The target was a NADAR family protein from Kribbella.

Target sequence: MGQFDQSPMFAGELAFLSNFDQTPFLMPLLDAEVASAEHAFNALKTVDEDQQHHVLEAPTPGESKRRGRRVPLRPGWDAGVRVWAMRQVLTAKFAVPALRYQLVRTEGRVLVETNHWHDQYWGSCFCPRHEQTPGMNMLGELLMVIRARHRSTT

Starting minibinder: MDFEKEFKKLAKRSLKRFKKNHKKYSEEQQKIIREYFYYLFEDLKALGFFNPEFYEIYKEIFK

All structures and binding effects described here were predicted by computation, not measured.

The first variant was Phe7Met/Ala11Leu/Leu47Met. In the binder's first helix, Phe7 rested against target Val81 and Trp84, and Ala11 grazed target Leu29; in its second helix, Leu47 just reached Trp84. With these substitutions, predicted binding suffered, and the starting design remained the current lead. Met7 kept Trp84 but lost Val81, Leu11 found no steady partner, and Met47 settled against Trp84. Binder Asp43 also lost its hydrogen bond to target Gln88, so the losses may have outweighed the added packing.

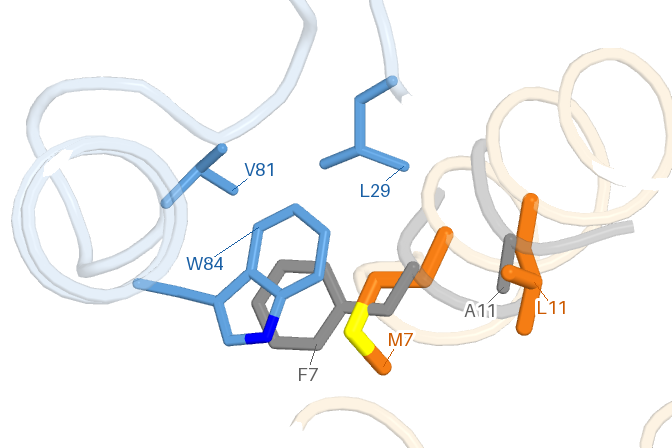
Phe7Met and Ala11Leu near target Leu29, Val81 and Trp84, with old side chains gray, new ones orange and target residues blue. Here and below, any dashes link polar atoms that lie close in one sampled model; the text counts only contacts that most of the models share.

Glu6Lys/Lys24Tyr changed two first-helix residues: Glu6 formed a salt bridge with target Arg74, and Lys24 brushed target Asp31. Introduced into the current lead, the pair produced a large predicted loss in binding. The variant could not be placed on the target with confidence. Putting a positive lysine beside Arg74 plausibly turned attraction into repulsion, though Tyr24 may have contributed.

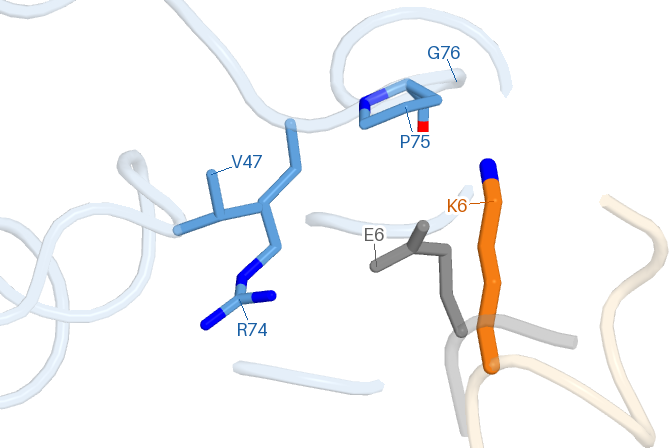
Glu6Lys laid onto the earlier design's pose, near target Val47, Arg74 and Pro75.

In Leu10Glu/Lys24His/Leu47Trp, the first-helix Leu10 had lain against target Arg74 and Trp84, while Lys24 and Leu47 made only glancing contacts. Binding-wise, the variant was predicted to be severely impaired. Glu10 formed a salt bridge with Arg74, but binder Glu6 lost its own, and neither His24 nor Trp47 held a contact. The likely cost was giving up nonpolar packing on Trp84 for a salt bridge that merely replaced another.

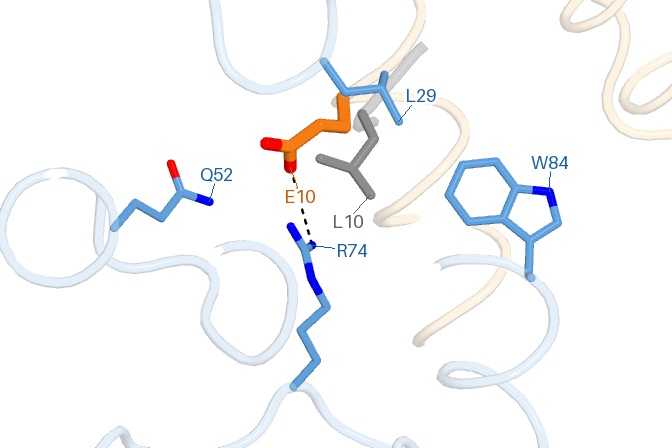
Leu10Glu beside target Leu29, Arg74 and Trp84.

Glu35Tyr/Asp43Gln replaced two acids in the second helix. Glu35 touched target Ala95 and paired with target Arg100; Asp43 formed salt bridges with target Arg87 and Arg149 and a hydrogen bond to target Gln88. The bottom line was much poorer predicted binding. Tyr35 lay against Ala95 and Arg100 and hydrogen-bonded to target His150, while Gln43 kept the Gln88 bond. The salt bridges were gone, however, suggesting that neutral contacts were a poor substitute for negative charge among these arginines.

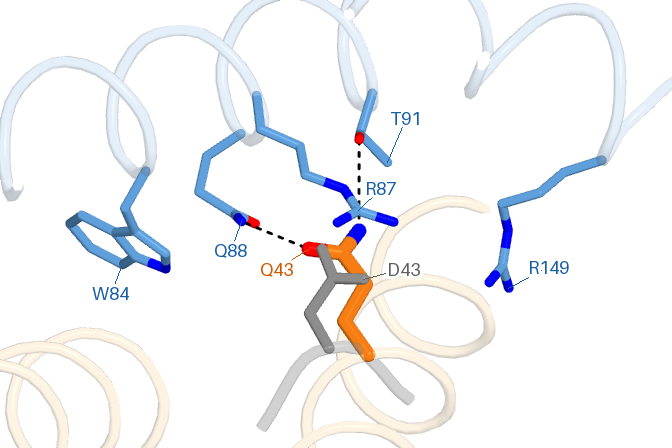
Asp43Gln among target Arg87, Gln88 and Arg149.

Phe3Ile/Leu10Ile altered the first helix, where Phe3 covered target Ala79, Gly80 and Val81, and Leu10 met target Arg74 and Trp84. Its computed effect on binding was a probable improvement, and it became the current lead. Ile3 held Val81, while Ile10 kept the leucine's partners and added target Leu29. Elsewhere, binder Glu6 reached Val81 and binder Asn21 hydrogen-bonded to target Asp31. Isoleucine, still nonpolar but branched nearer the backbone, may have fitted this surface more closely.

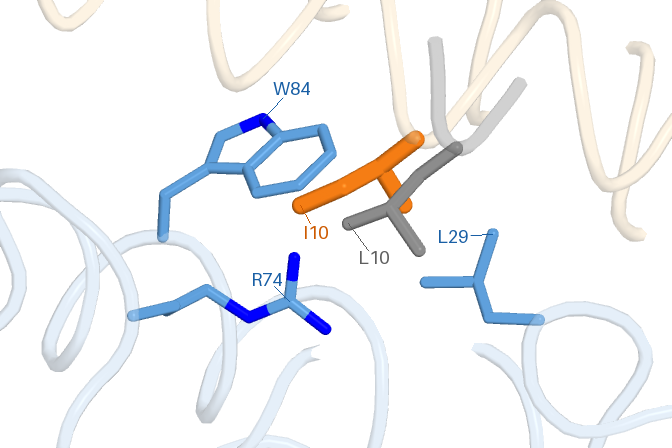
Leu10Ile beside target Leu29, Arg74 and Trp84.

Tyr39Phe/Asp43Glu/Leu47Val followed in the second helix. Tyr39 lay against target Thr91, Arg149 and His150, Asp43 bridged target Arg87 and Arg149, and Leu47 skimmed target Trp84. With these substitutions applied, binding was expected to be greatly reduced. Phe39 lost His150, Val47 had no steady contact, and Glu43 kept the salt bridge to Arg149 but not to Arg87. Glutamate's extra carbon may have misplaced the charge, although that substitution was not tested alone.

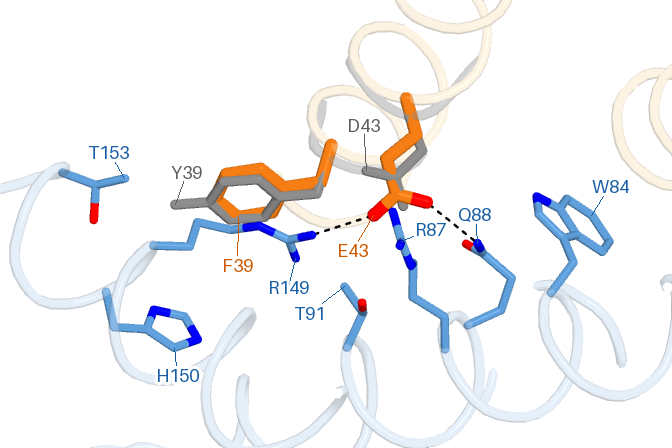
Asp43Glu and Tyr39Phe near target Arg87, Thr91, Arg149 and His150.

Ile33Leu/Leu40Lys/Leu44Tyr involved three nonpolar second-helix residues. Ile33 touched target Leu26 and Pro28, Leu40 leaned on target Trp84, and Leu44 only brushed that ring. On the matter of these substitutions, predicted binding suffered heavily. No reliable bound arrangement emerged, so there were no new contacts to interpret. One plausible cause was Lys40, since burying a charge strips away the water that stabilizes it.

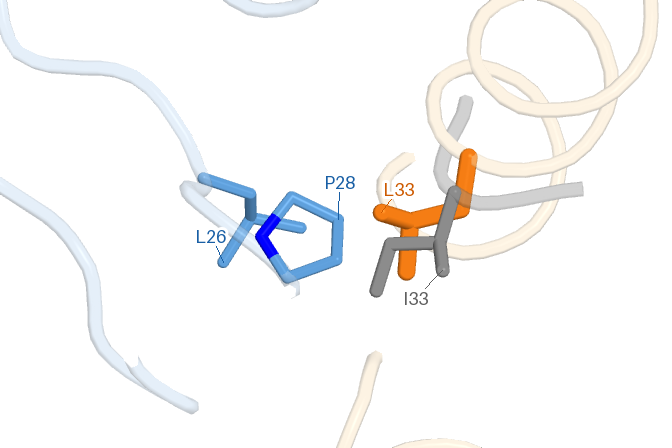
Ile33Leu beside target Leu26 and Pro28.

Gln29Phe/Tyr39Gln also lay in the second helix, with Gln29 against target Leu26 and Tyr39 against target Thr91, Arg149 and His150. Introduced into the current lead, it produced a large loss in modelled binding. The binder's position became uncertain. Glutamine may have lacked the broad, flat surface that a ring offered at position 39, but Phe29 could also have been responsible.

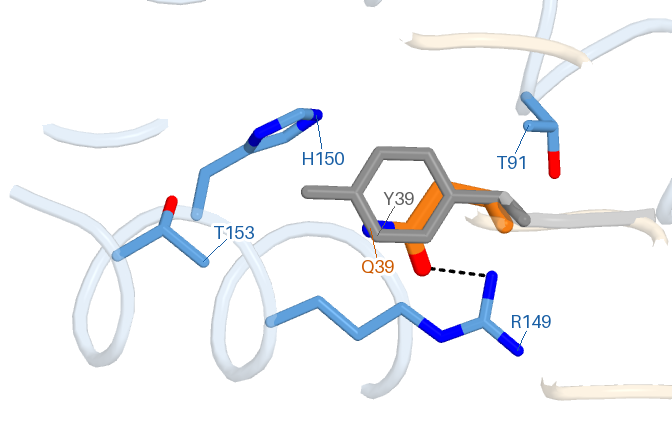
Tyr39Gln near target Thr91, Arg149 and His150.

Ser14Lys/Asn21His/Tyr25Phe spanned the first helix and the following loop. Ser14 hydrogen-bonded to the backbone of target Pro28 and touched target Leu29; Asn21 and Tyr25 hydrogen-bonded to target Asp31, with Tyr25 also resting on target Leu26. In terms of predicted binding, the variant was badly impaired. Lys14 gained a salt bridge to target Glu49, but His21 lost steady contact and Phe25 scarcely reached Leu26. The new charge pair apparently could not repay the lost hydrogen bonds, or lysine was too bulky there.

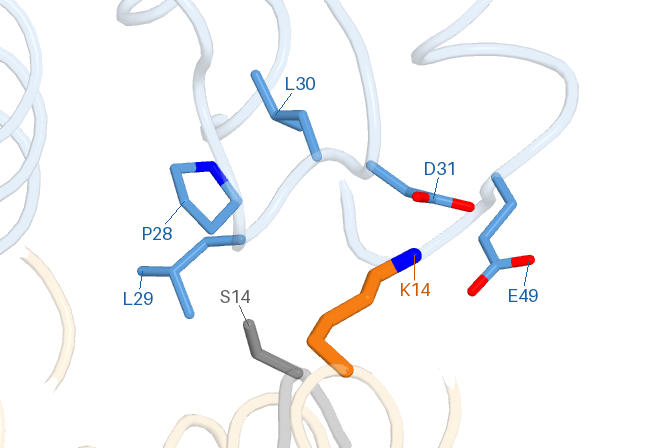
Ser14Lys near target Pro28, Leu29, Asp31 and Glu49.

Glu6Gln/Tyr25Phe/Leu40Lys replaced the binder residues that had, respectively, paired with target Arg74, hydrogen-bonded to target Asp31 and leaned on target Trp84. The upshot was far poorer predicted binding. No dependable model of the complex resulted. Each substitution removed chemistry suited to its partner (a negative charge, a hydroxyl, a nonpolar tip), so any or all could have mattered.

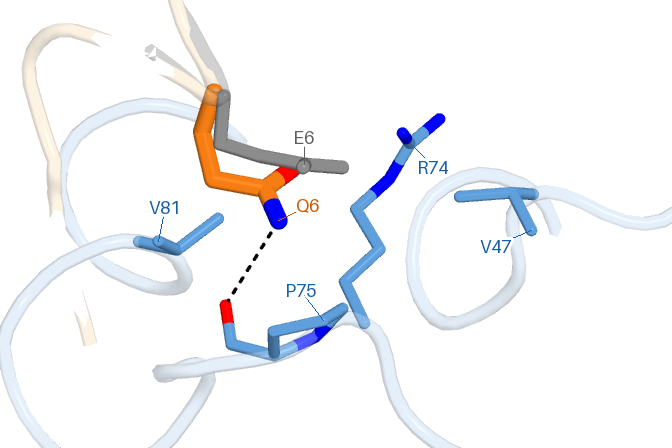
Glu6Gln near target Arg74, Pro75 and Val81.

Glu6Asp/Phe7Tyr/Asp43Tyr drew on both helices. Glu6 paired with target Arg74, Phe7 covered target Val81 and Trp84, and Asp43 engaged target Arg87, Gln88 and Arg149. The computed effect on binding was a probable, and large, impairment. The variant had no convincing placement. Tyrosine could not supply the salt bridges of Asp43, and the shorter Asp6 or the hydroxyl of Tyr7 may have added to the cost.

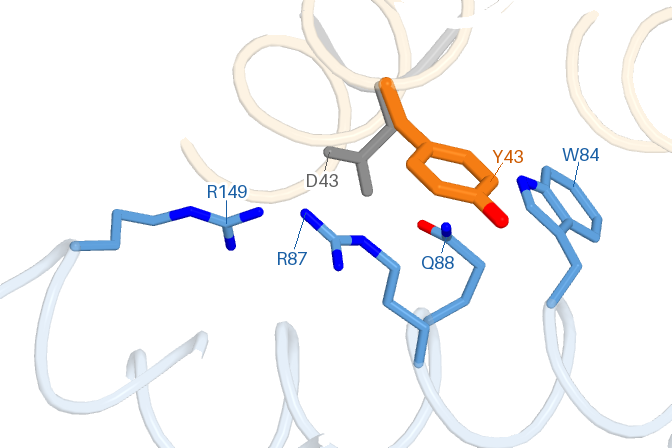
Asp43Tyr laid onto the earlier design's pose, near target Arg87, Gln88 and Arg149.

Asn21Lys/Tyr25Trp/Asp43Tyr combined the same change at the arginine-facing Asp43 with replacements for Asn21 and Tyr25, the hydrogen-bond partners of target Asp31. With this set applied, binding was predicted to fall sharply. Again the bound position was unresolved. The recurrence of Asp43Tyr made it a suspect, although larger side chains near Asp31 might also have fitted poorly.

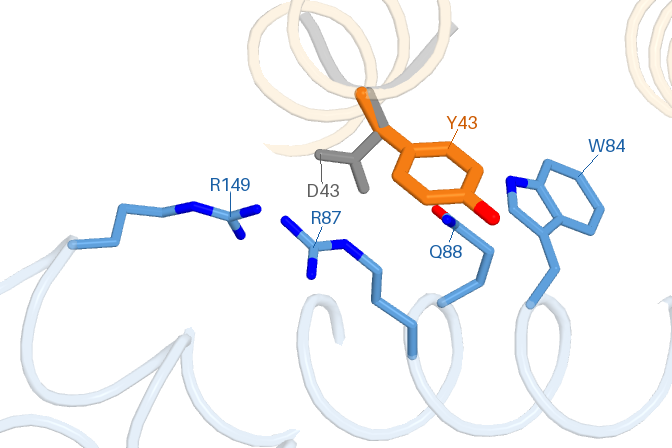
Asp43Tyr in this variant, overlaid on the earlier design's pose beside target Trp84, Arg87, Gln88 and Arg149.

Ser14Ala/Tyr36Phe/Tyr39Phe removed three hydroxyls. Ser14 hydrogen-bonded to the backbone of target Pro28. In the second helix, Tyr36 sat among target Pro28, Leu29, Gln88, Thr91 and Ala92, hydrogen-bonding to Gln88, and Tyr39 lay on target Thr91, Arg149 and His150. As for predicted binding, it improved, and this variant became the current lead. Ala14 stayed against Leu29, Phe36 kept its neighbors and added target Met27, and Phe39 retained the tyrosine's contacts. The lost hydrogen bonds may not have been worth the cost of burying polar groups. Tyr39Phe had also accompanied Asp43Glu/Leu47Val, which now looked the likelier source of that earlier loss.

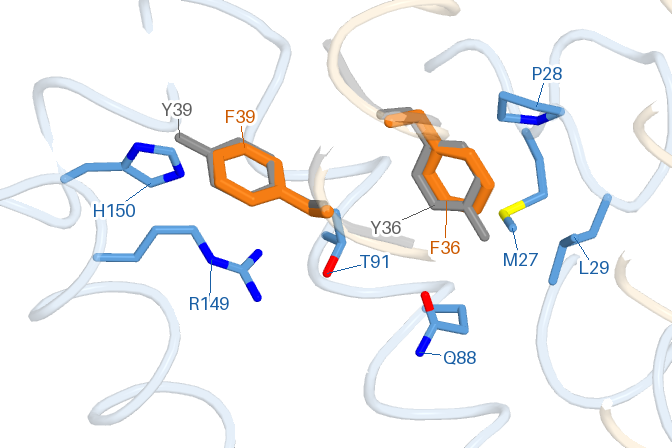
Tyr36Phe and Tyr39Phe among target Met27, Pro28, Gln88, Thr91 and His150.

Phe7Ile/Ile32Asn/Ile33Ala came next. Phe7 contacted target Val81 and Trp84; in the second helix, Ile32 skimmed target Leu26 and Ala95, and Ile33 rested on target Leu26 and Pro28. Introduced into the current lead, the set produced a predicted gain in binding and was carried forward. Ile7 kept Trp84, Asn32 settled on Ala95, and Ala33 made only faint contact. Binder Arg17 gained a salt bridge to target Asp31 and a hydrogen bond to the backbone of target Leu30, while binder Tyr25 bonded to the Asp31 backbone. Smaller side chains may have let these polar groups seat better.

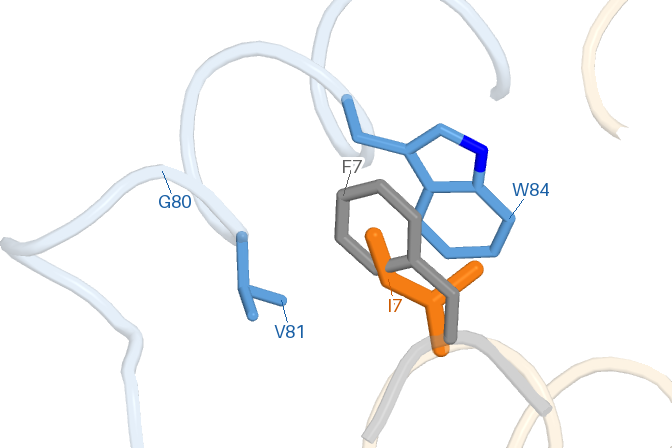
Phe7Ile beside target Gly80, Val81 and Trp84.

Ala11Ser/Arg17Lys returned to the first helix. Ala11 had no steady partner, whereas Arg17 bridged target Asp31 and Glu49 and bonded to the backbone of target Leu30. Binding-wise, the variant was predicted to be essentially unchanged, and it was not adopted. Ser11 grazed target Trp84. Lys17 still touched Asp31 but kept only the Glu49 salt bridge, suggesting that a positive charge there was largely sufficient.

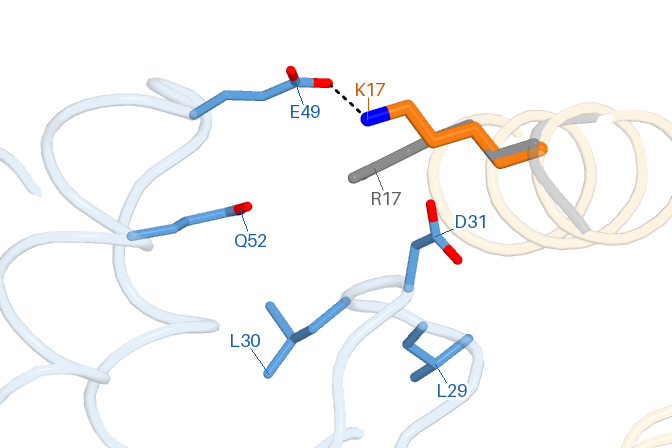
Arg17Lys near target Leu30, Asp31 and Glu49.

Ile3His/Ile7Tyr/Ile10Glu changed one face of the first helix. Ile3 covered target Ala79, Gly80 and Val81, Ile7 met target Trp84, and Ile10 touched target Leu29, Arg74 and Trp84. The bottom line was far weaker predicted binding. The binder moved to a different position, with His3 making little contact, Tyr7 hydrogen-bonding to target Arg87, and Glu10 lying near the like-charged target Glu141. Making this nonpolar face polar probably removed an anchor for the original arrangement.

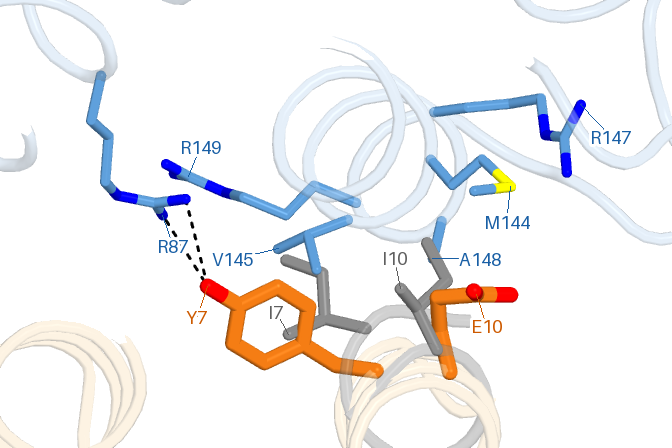
Ile10Glu and Ile7Tyr, with the old binder laid onto the new pose, near target Arg87, Met144, Val145 and Arg149.

Arg17Lys/Phe41Lys replaced Arg17, the partner of target Leu30, Asp31 and Glu49, and the second-helix Phe41, which had no lasting target contact. Its computed effect on binding was a probable wash, and the current lead stood. Lys17 again paired with Glu49, Lys41 made no steady contact, and binder Leu40 lost touch with target Gln88. Position 41 presumably tolerated a charge because it lay outside the interface.

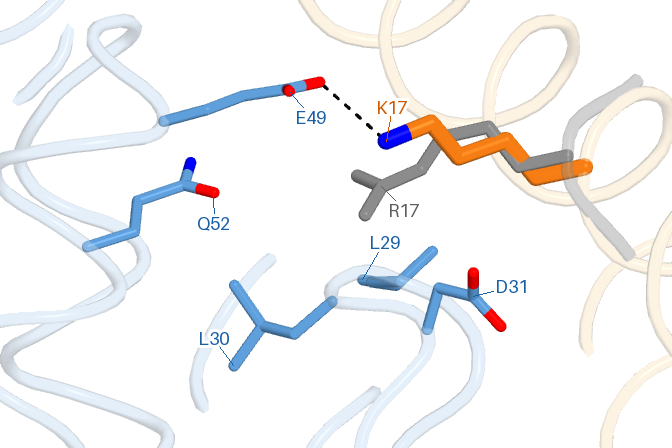
Arg17Lys in this variant, beside target Leu29, Leu30, Asp31 and Glu49.

The best design overall combined Phe3Ile/Leu10Ile, Ser14Ala/Tyr36Phe/Tyr39Phe and Phe7Ile/Ile32Asn/Ile33Ala. Its interface was modelled with confidence, and it was predicted to bind far better than the starting minibinder.

Final sequence: MDIEKEIKKIAKRALKRFKKNHKKYSEEQQKNAREFFYFLFEDLKALGFFNPEFYEIYKEIFK

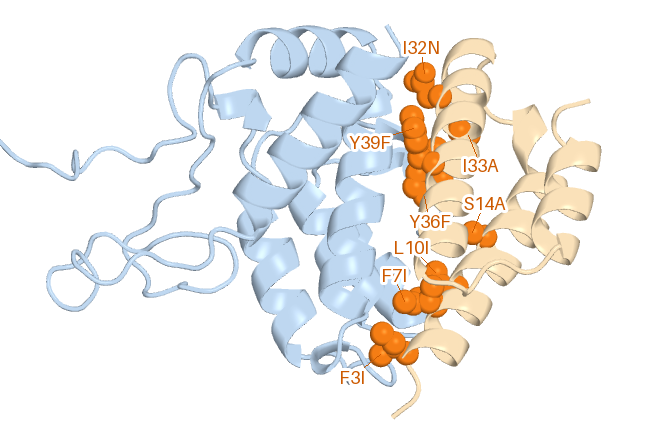
The whole final complex, with the target pale blue, the binder pale orange and side chains that differ from the start as orange spheres.

Against this target, the predictions favored a nonpolar center flanked by complementary charges. Isoleucines at binder positions 3, 7 and 10, together with Leu40, covered the patch around target Val81 and Trp84. Binder Ala14 and Phe36 met the region of target Pro28 and Leu29, and Phe39 lay against target Thr91, Arg149 and His150, while positions 32 and 33 did not need large nonpolar groups. Because these gains came in sets, no single substitution could be credited.

Around that center, the predictions favored binder Glu6 facing target Arg74, Glu35 facing target Arg100, and Asp43 between target Arg87 and Arg149. They also favored arginine or lysine at position 17 for target Glu49, and the hydrogen-bond donors Asn21 and Tyr25 for target Asp31. The changes to avoid, each seen only in combination, were replacing those acids (even with another acid), removing those donors, losing the ring at position 39, and placing a charge at binder position 10, 14 or 40.